# Fitting a Minibinder to a Rickettsial Repeat Protein

Our target was a tetratricopeptide repeat family protein from Rickettsia bellii, or possibly one domain of it. The site ran across its stacked helices, a surface that mixed aliphatic and aromatic side chains with polar ones.

The target sequence: MFQELYPSNHSYIAALLNSIGLSYKDLGNPAKALIYYKGALEIYQTLYQDNPLHIVSMLNTFNSIGAAYYKLGNTSEGLKYLKYVLEMYKALYQNNNPYIASALNNVGEAYKGLANISKGLEYLEEALNMNQKLYKCNHSSIAGSLDNVSLAYEKLKDTNKSIELCKQAYLMCRSQDLILQTL

The starting minibinder, 68 residues long: RRRRSFDDDGDDRERQIRRFLNMTVEELEALLKFIESMKDSASPEMKPLLEPAIEFLKFIIPIVIAKQ

Structure prediction before any mutation:
Amino acid sequence: MFQELYPSNHSYIAALLNSIGLSYKDLGNPAKALIYYKGALEIYQTLYQDNPLHIVSMLNTFNSIGAAYYKLGNTSEGLKYLKYVLEMYKALYQNNNPYIASALNNVGEAYKGLANISKGLEYLEEALNMNQKLYKCNHSSIAGSLDNVSLAYEKLKDTNKSIELCKQAYLMCRSQDLILQTL
Amino acid sequence: RRRRSFDDDGDDRERQIRRFLNMTVEELEALLKFIESMKDSASPEMKPLLEPAIEFLKFIIPIVIAKQ
């Protein structure tokens, strides 16, 4: 768990620019979102140079930029940002970690978007394996990874594998909901 | 069926807005003064991005005052 950072004027401004970018993304304008995310990244990179505890905020912005490029159809550029996030989290965490699993999913989805389904599947299956180790039982993150892998197999025309994984994801979400309702 | 790709987090935006609403008027006014100064020296690419941020702070300050 990272120690909480003390807010500074620059960190508040970067967070505000990022939030404006999120608003443009939600309005369906990834081009404007990207501009605001890059503004936020400029500030976070300066903050990170002075204090390495800004790493998580900086990497979250890298993710947002990668996603915006993906939405714009420039997935090869987005992949550069998403792979950097994955590499940085792997350097920070030597073991299974939710940040690594999320970064693996994002890289895998970017490769799938570039029609490199086999490479995408490698990353998506690694994310599934990591989520299974992290949670050990029914969990929405495992179901999400199962969905991602299922869609990759569908693109490879392995319909039987895709259906089996989709079924596992559905049953996992249903079981989790029943457990939560009982509590 | 919901697909699980790319971080999409409206909760992060709501958390950030609540963070600003929990700041004191003095802190918000100092931040507003700071960002206005930053805009004066900002690059041509950054200047137009700071305007909506300034407008947000000007919008928030009366709300925080009224909550006291």
């Amino acid at each position: 768990m990272f120690q909480e950072l003390y807010p500074s004027n620059h960190s508040y401004i970067a967070a505000l620019l990022n939030s404006i970018g999120l608003s443009y993304k939600d309005l369906g304008n990834p081009a404007k979102a990207l501009i605001y995310y890059k503004g936020a990244l400029e500030i976070y990179q300066t903050l990170y140079q002075d204090n390495p505890l800004h790493i998580v905020s900086m990497l979250n912005t890298f993710n947002s930029i990668g996603a915006a490029y993906y939405k714009l159809g420039n997935t090869s550029e987005g992949l550069k940002y998403l792979k950097y996030v994955l590499e940085m989290y792997k350097a920070l965490y030597q073991n299974n970690n939710p940040y690594i699993a999320s970064a693996l999913n994002n890289v895998g989805e970017a490769y799938k978007g570039l029609a490199n389904i086999s490479k995408g599947l490698e990353y998506l299956e690694e994310a599934l394996n990591m989520n299974q180790k992290l949670y050990k039982c029914n969990h929405s993150s495992i179901a999400g990874s199962l969905d991602n892998v299922s869609l990759a197999y569908e693109k490879l025309k392995d319909t039987n594998k895709s259906i089996e994984l989709c079924k596992q994801a559905y049953l996992m979400c249903r079981s989790q909901d029943l457990i939560l309702q009982t509590l | 069926r919901r697909r699980r790709s790319f971080d999409d987090d409206g909760d992060d935006r709501e958390r950030q807005i609540r963070r600003f609403l929990n700041m004191t008027v003095e802190e918000l006014e100092a931040l507003l003064k700071f960002i206005e100064s930053m805009k004066d020296s900002a690059s041509p690419e950054m200047k137009p991005l700071l305007e909506p941020a300034i407008e947000f702070l000007k919008f928030i300050i009366p709300i925080v005052i009224a909550k006291q």

The binder had three helices and a long N-terminal loop. Its helices gathered around the target's Y12, I13 and L16, while F6 in its loop reached the target's A67, Y70, N106 and E109. Every structure and every change in binding here came from computation, not experiment. At each step, a script made replacements in the current lead, the best design up to then.

## The first helix and nearby loops

We began with Q16->I, and predicted affinity increased. The binder's glutamine had only grazed the target's A15 and S19, whereas isoleucine settled against both. Such small side chains leave room for a branched hydrocarbon, which probably covered them better than a flexible, polar amide. This design became the current lead.

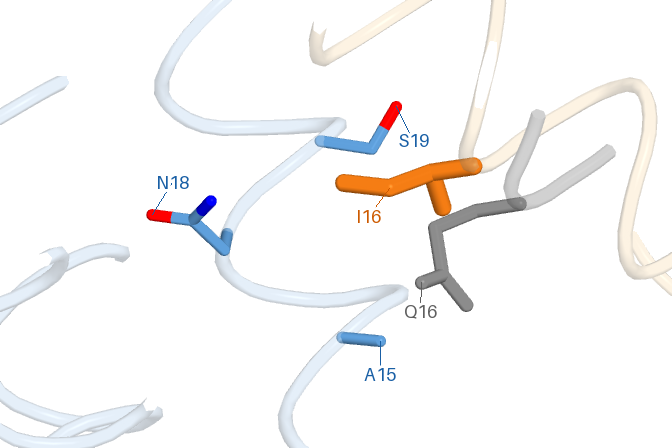
Q16->I beside the target's A15, N18 and S19, with the old side chain in gray, the new one in orange and target residues in blue. These views use one predicted model apiece and draw its polar contacts as dashes; the text follows the consensus of the predictions, so the two can differ.

The second step, R3->N/R13->T/M46->S, was predicted to be severely damaging, and no reliable complex emerged. In the lead, the binder's R13 lay against the target's L22 and S23, hydrogen-bonded to the L22 backbone and formed a salt bridge with D26. Binder M46 rested on target G39, while binder R3 hardly reached the target. Shortening the two engaged side chains may have cost too much, but the blame could not be divided.

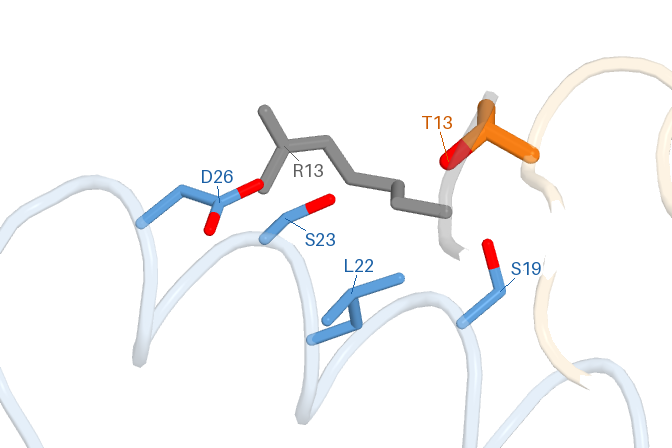
R13->T with the target's S19, L22, S23 and D26.

With R13->Y/A53->S, the modelled interface deteriorated sharply, again without a trustworthy pose. Tyrosine lacks the charge with which arginine had paired with the target's D26. Serine, meanwhile, put a hydroxyl where the binder's A53 had met the target's greasy L16. Either could have been responsible.

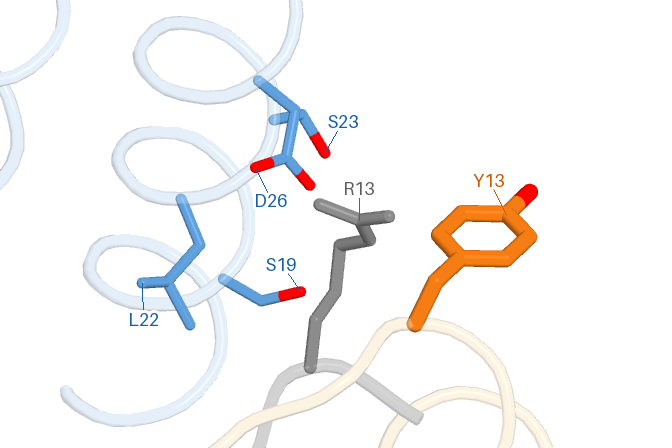
R13->Y, laid onto the earlier design's pose, near the target's S19, L22, S23 and D26.

R19->N was predicted to be neutral. The binder's arginine had leaned on the target's Y12, and asparagine made no lasting contact, so that interaction seemed to be worth little. We stayed with the current lead.

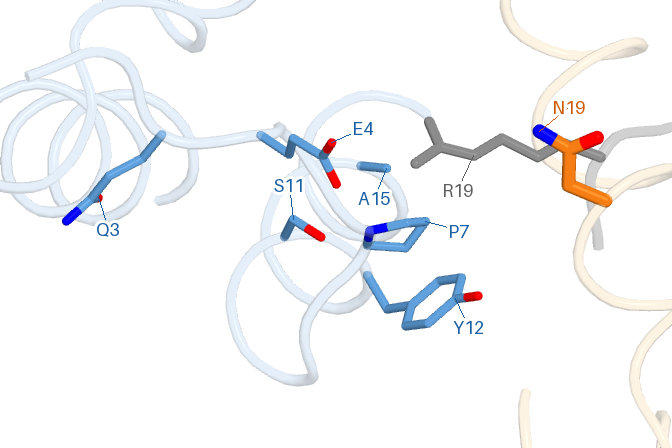
R19->N near the target's S11, Y12 and A15.

Next came I16->Q/R18->K/M23->F, which was far inferior by the score and gave no dependable pose. It undid the isoleucine's fit against the target's A15 and S19, and put a rigid ring where the binder's M23 had met the target's Y12. Binder R18 had no persistent partner. Since the starting design had docked with glutamine at position 16, the reversal alone seemed an incomplete explanation.

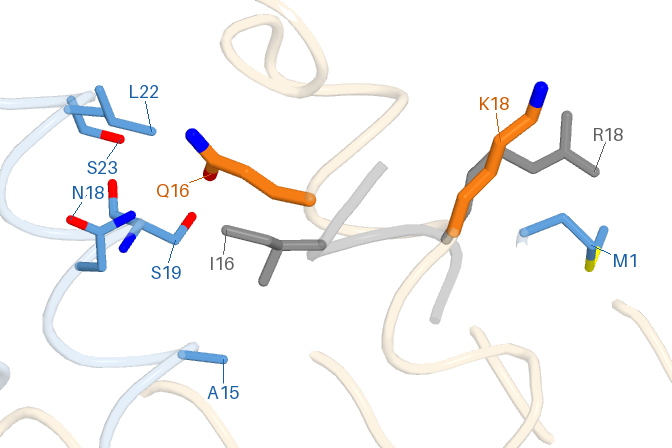
I16->Q/R18->K, laid onto the earlier design's pose, with the target's M1, A15, N18 and S19.

## The helical face and its edges

For L31->F/F34->E, predicted affinity decreased steeply. The new F31 kept the leucine's contacts with the target's N9, Y12 and I13. E34 gained hydrogen bonds to the target's N9 and H10, but gave up the old ring's contact with I13. Elsewhere, binder R13 replaced binder I16 against target S19. The hydrogen bonds may have been poor payment for lost hydrophobic cover, though neither replacement was tested alone.

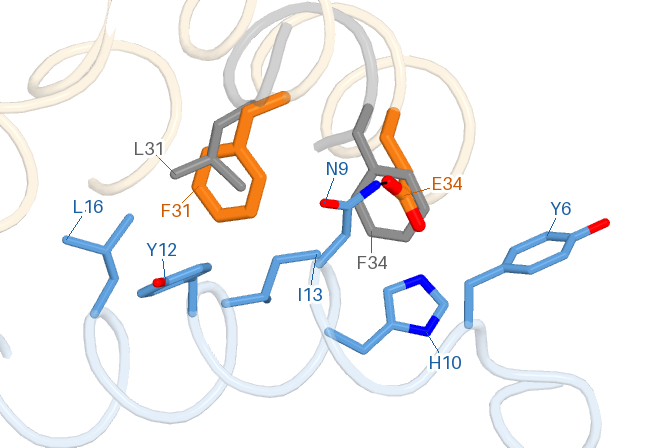
L31->F/F34->E among the target's N9, H10, Y12 and I13.

D7->Q/M23->V/L50->M was predicted to be strongly deleterious, and its placement on the target was uncertain. It removed the charge behind binder D7's salt bridge to target K71 and shortened the methionine lying on target Y12. Binder L50 had merely brushed the target's I13 and L17. We could not single out a cause.

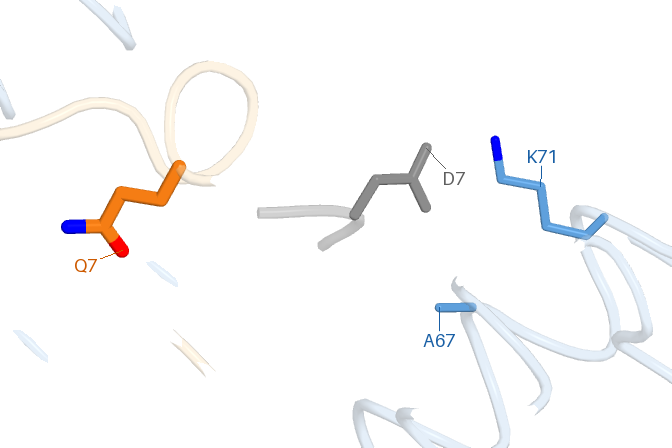
D7->Q, laid onto the earlier design's pose, beside the target's A67 and K71.

The eighth step, N22->M/L57->V, was predicted to be tolerated, without displacing the lead. Binder position 22 stayed clear of the target, and the shorter V57 only skimmed target L16, where leucine had sat snugly. Binder R13 also let go of target S23, and binder M38 of target I13. Apparently the interface could absorb some loosening.

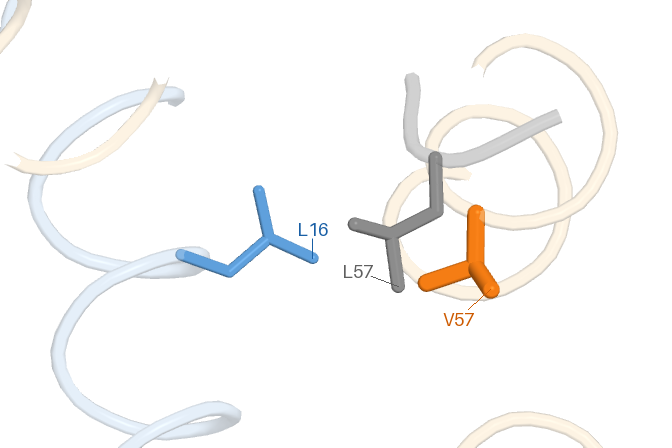
L57->V next to the target's L16.

R13->H/R19->K/L50->M was inferior by the score. Histidine touched the target's S19 and L22 but lost the arginine's backbone hydrogen bond and its salt bridge to D26. Binder K19 still lay on target Y12, and binder M50 had no regular contact.

The binder's loop gained a backbone hydrogen bond from D7 to target N106 and a salt bridge from D8 to target K25, while binder F6 and M38 lost target A67 and I13, respectively. Arginine's missing reach and charge offered a plausible, unproven explanation.

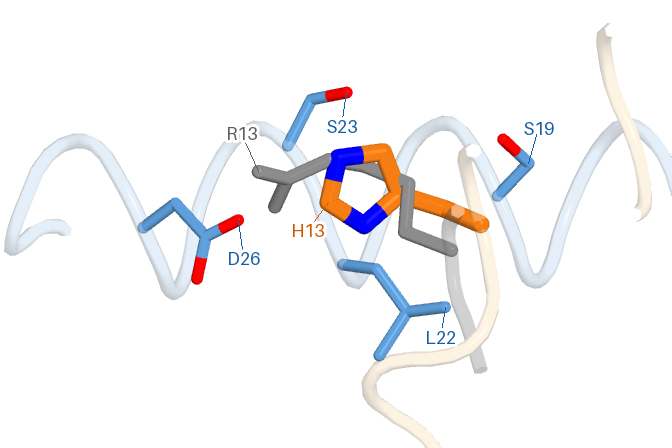
R13->H facing the target's S19, L22, S23 and D26.

The pair R19->G/I35->T was predicted to be beneficial. Glycine abandoned the arginine's contact with target Y12, while threonine, branched like isoleucine, stayed against target I13. These contacts did not explain the gain, and glycine usually destabilizes a helix. Both replacements went forward in the new lead.

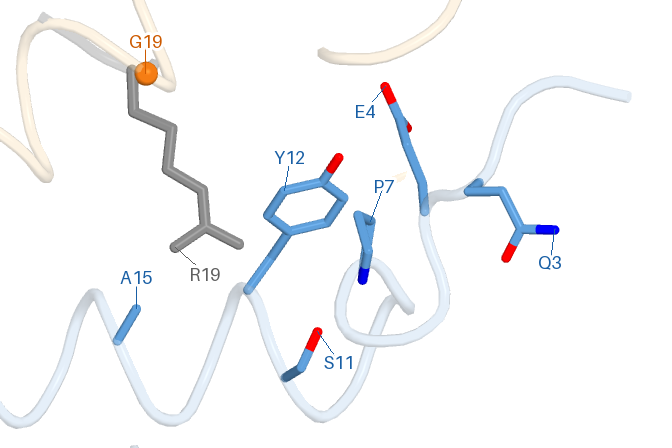
R19->G near the target's S11, Y12 and A15.

## The N-terminal loop and the helices behind it

R3->E left predicted affinity about where it was, and was not kept. The binder's arginine had no consistent partner, whereas glutamate hydrogen-bonded to the target's Y70. On an exposed, mobile loop, such a bond competes with water, which may be why it added so little.

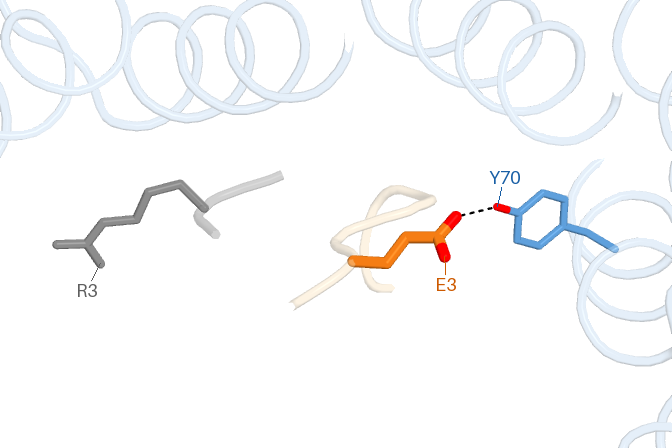
R3->E by the target's Y70, with the old binder laid onto the new pose.

R4->S/D7->V/L31->F was also predicted to be neutral, so the lead stood. Binder position 4 remained at the fringe, near target N148. D7 had been only loosely engaged in this lead, but V7 met the target's S102 and N105 and made a backbone hydrogen bond to N106. Binder F31 added target I13 to the leucine's partners, N9 and Y12.

The pose shifted, bringing binder D11 onto target L22 and taking binder I16 off target S19. Because F31 was accommodated here, F34->E looked the likelier culprit in step six, although the backgrounds differed.

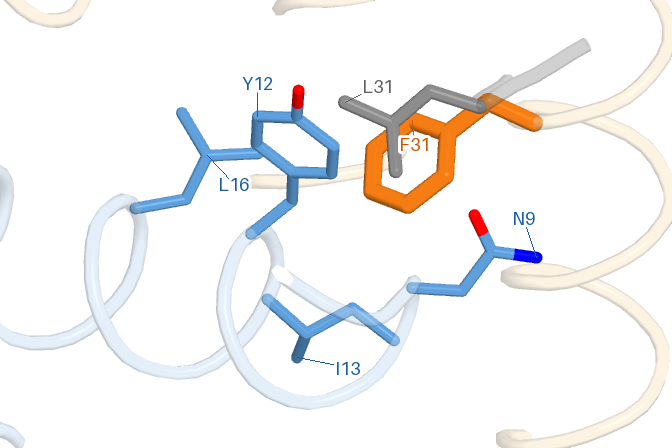
L31->F against the target's N9, Y12, I13 and L16.

At step thirteen, F34->Y/A53->Y was predicted to be highly damaging, with no credible pose. Binder F34 had fitted against the target's N9, H10 and I13, and binder A53 against L16. An extra hydroxyl might have disturbed the first fit, or a large ring in place of a methyl group might have crowded the second.

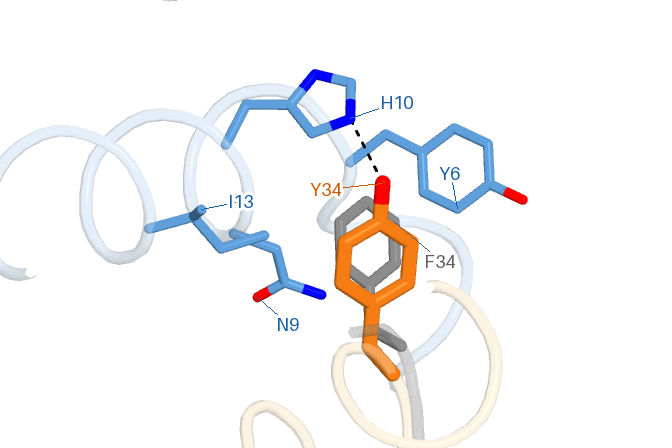
F34->Y with the target's N9, H10 and I13.

R4->M made no appreciable difference to the score and was set aside. The binder's arginine had just skirted the target's S140 and N148, while methionine lay against Y70 and E109. Once more, a new contact near the binder's tip brought no predicted benefit.

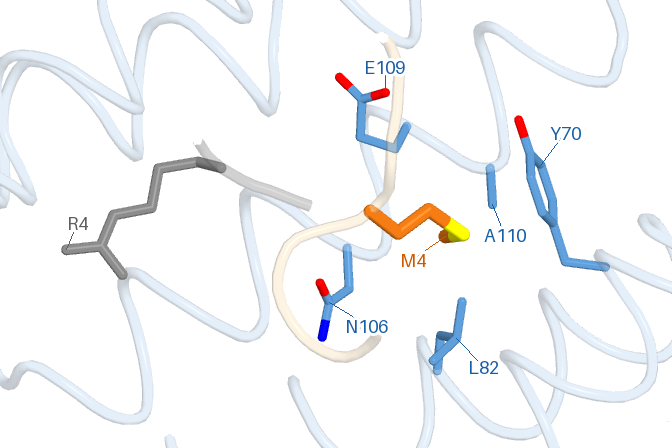
R4->M near the target's Y70, N106 and E109, with the old binder laid onto the new pose.

## The hydrophobic patch and its surroundings

With F20->V, predicted affinity decreased. The binder's phenylalanine had spanned the target's Y12 and L16, and valine held on to neither. Binder I16 also slipped off target S19. As this replacement came alone, it suggested that position 20 needed the reach and broad surface of a ring.

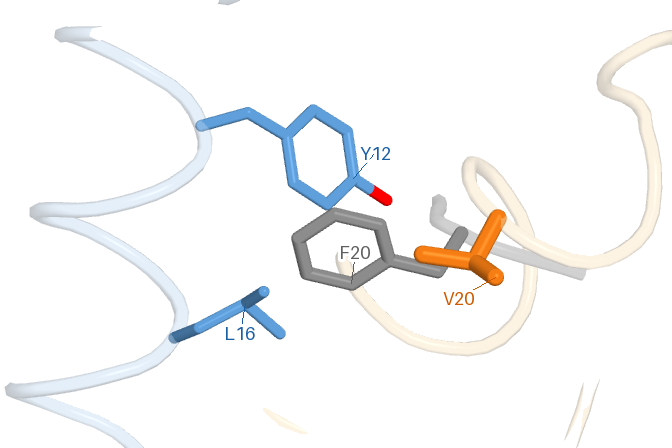
F20->V opposite the target's Y12 and L16.

T35->Q/L49->Y was predicted to be very deleterious, and the binder found no convincing placement. Its T35 had touched the target's I13, and its L49 had nestled against the target's I35 and Y36. Both new side chains were larger, with polar tips, so crowding at either hydrophobic spot was possible.

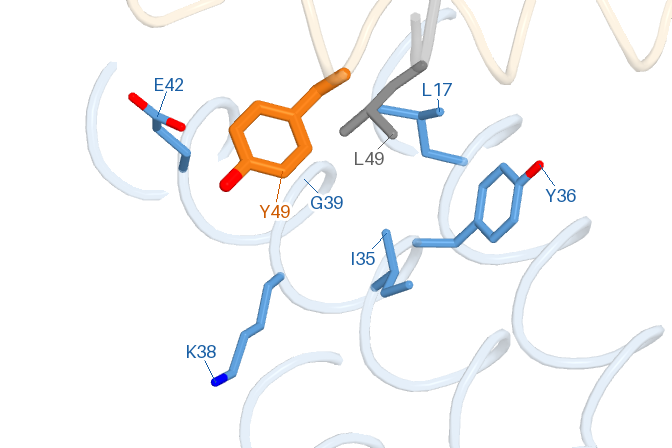
L49->Y near the target's L17, I35, Y36 and G39.

The single replacement M23->D made the modelled interface deteriorate drastically, leaving no reliable pose. The binder's methionine had rested on the aromatic ring of target Y12. Aspartate is short, charged and costly to strip of water, which probably made it a poor partner. Phenylalanine and valine here had also appeared in much poorer designs, though with other replacements.

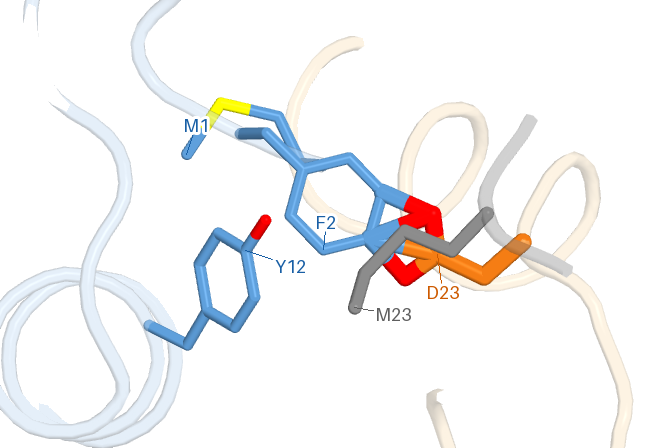
M23->D, laid onto the earlier design's pose, near the target's M1, F2 and Y12.

S5->P/D11->M/F56->L was predicted to be advantageous. Binder S5 had scarcely reached target N106, whereas proline sat against target Y70. Binder D11 had lacked a stable partner, but methionine stretched across the target's N18, L22 and N60. Binder L56 kept the phenylalanine's contact with target L16.

The pose shifted, and binder F20 picked up target A15. Added hydrophobic cover and a stiffer loop may both have helped, but no replacement could claim the credit alone. All three were kept.

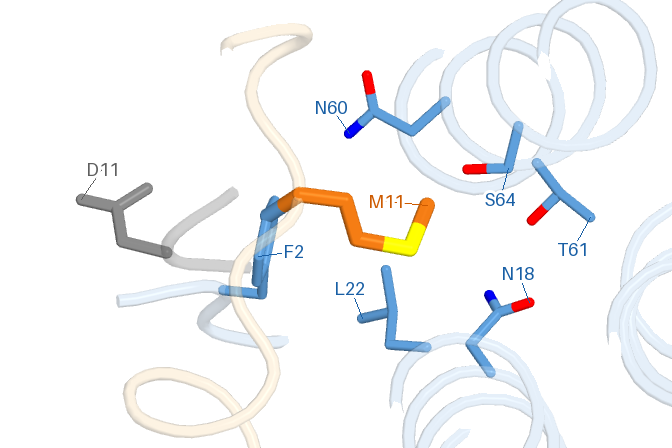
D11->M among the target's N18, L22 and N60, with the old binder laid onto the new pose.

## The whole interface

That design was the best overall, far superior to the start by the score, and its interface was modelled with confidence. It carried S5->P, D11->M, Q16->I, R19->G, I35->T and F56->L.

Its sequence: RRRRPFDDDGMDRERIIRGFLNMTVEELEALLKFTESMKDSASPEMKPLLEPAIELLKFIIPIVIAKQ

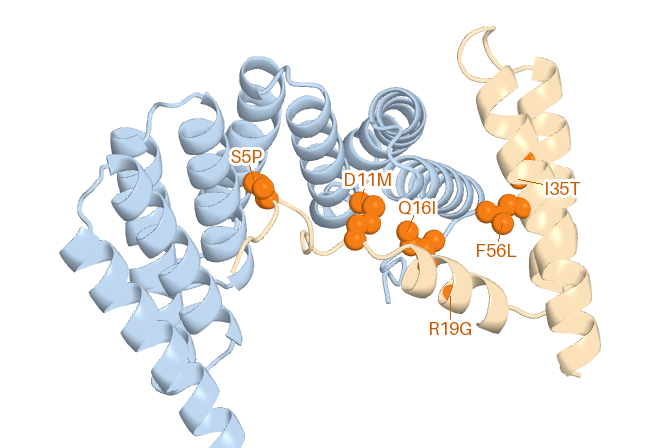
The final complex, with the target in pale blue, the binder in pale orange and side chains that differ from the start as orange spheres.

So what did this target want? The predictions favored hydrophobic cover over its Y12, I13, A15 and L16. The clearest evidence was for a branched aliphatic residue at binder position 16, an aromatic ring at 20 and methionine rather than aspartate at 23. With less certainty, they favored binder F34 against target I13, a small A53 against target L16, and L49 against the target's I35 and Y36.

Toward the binder's N-terminus, the favored design placed P5 and F6 on target Y70 and M11 on target L22. Every design that replaced binder R13 scored lower, though it was never changed alone, and it finally hydrogen-bonded to target S23 with no salt bridge to D26.

The predictions gave little reward for extra contacts at binder positions 3 and 4, and did not require a long side chain at 19. They argued against shrinking the ring at 20, placing charge on the hydrophobic patch and, more tentatively, forcing bulky side chains into its snug spaces.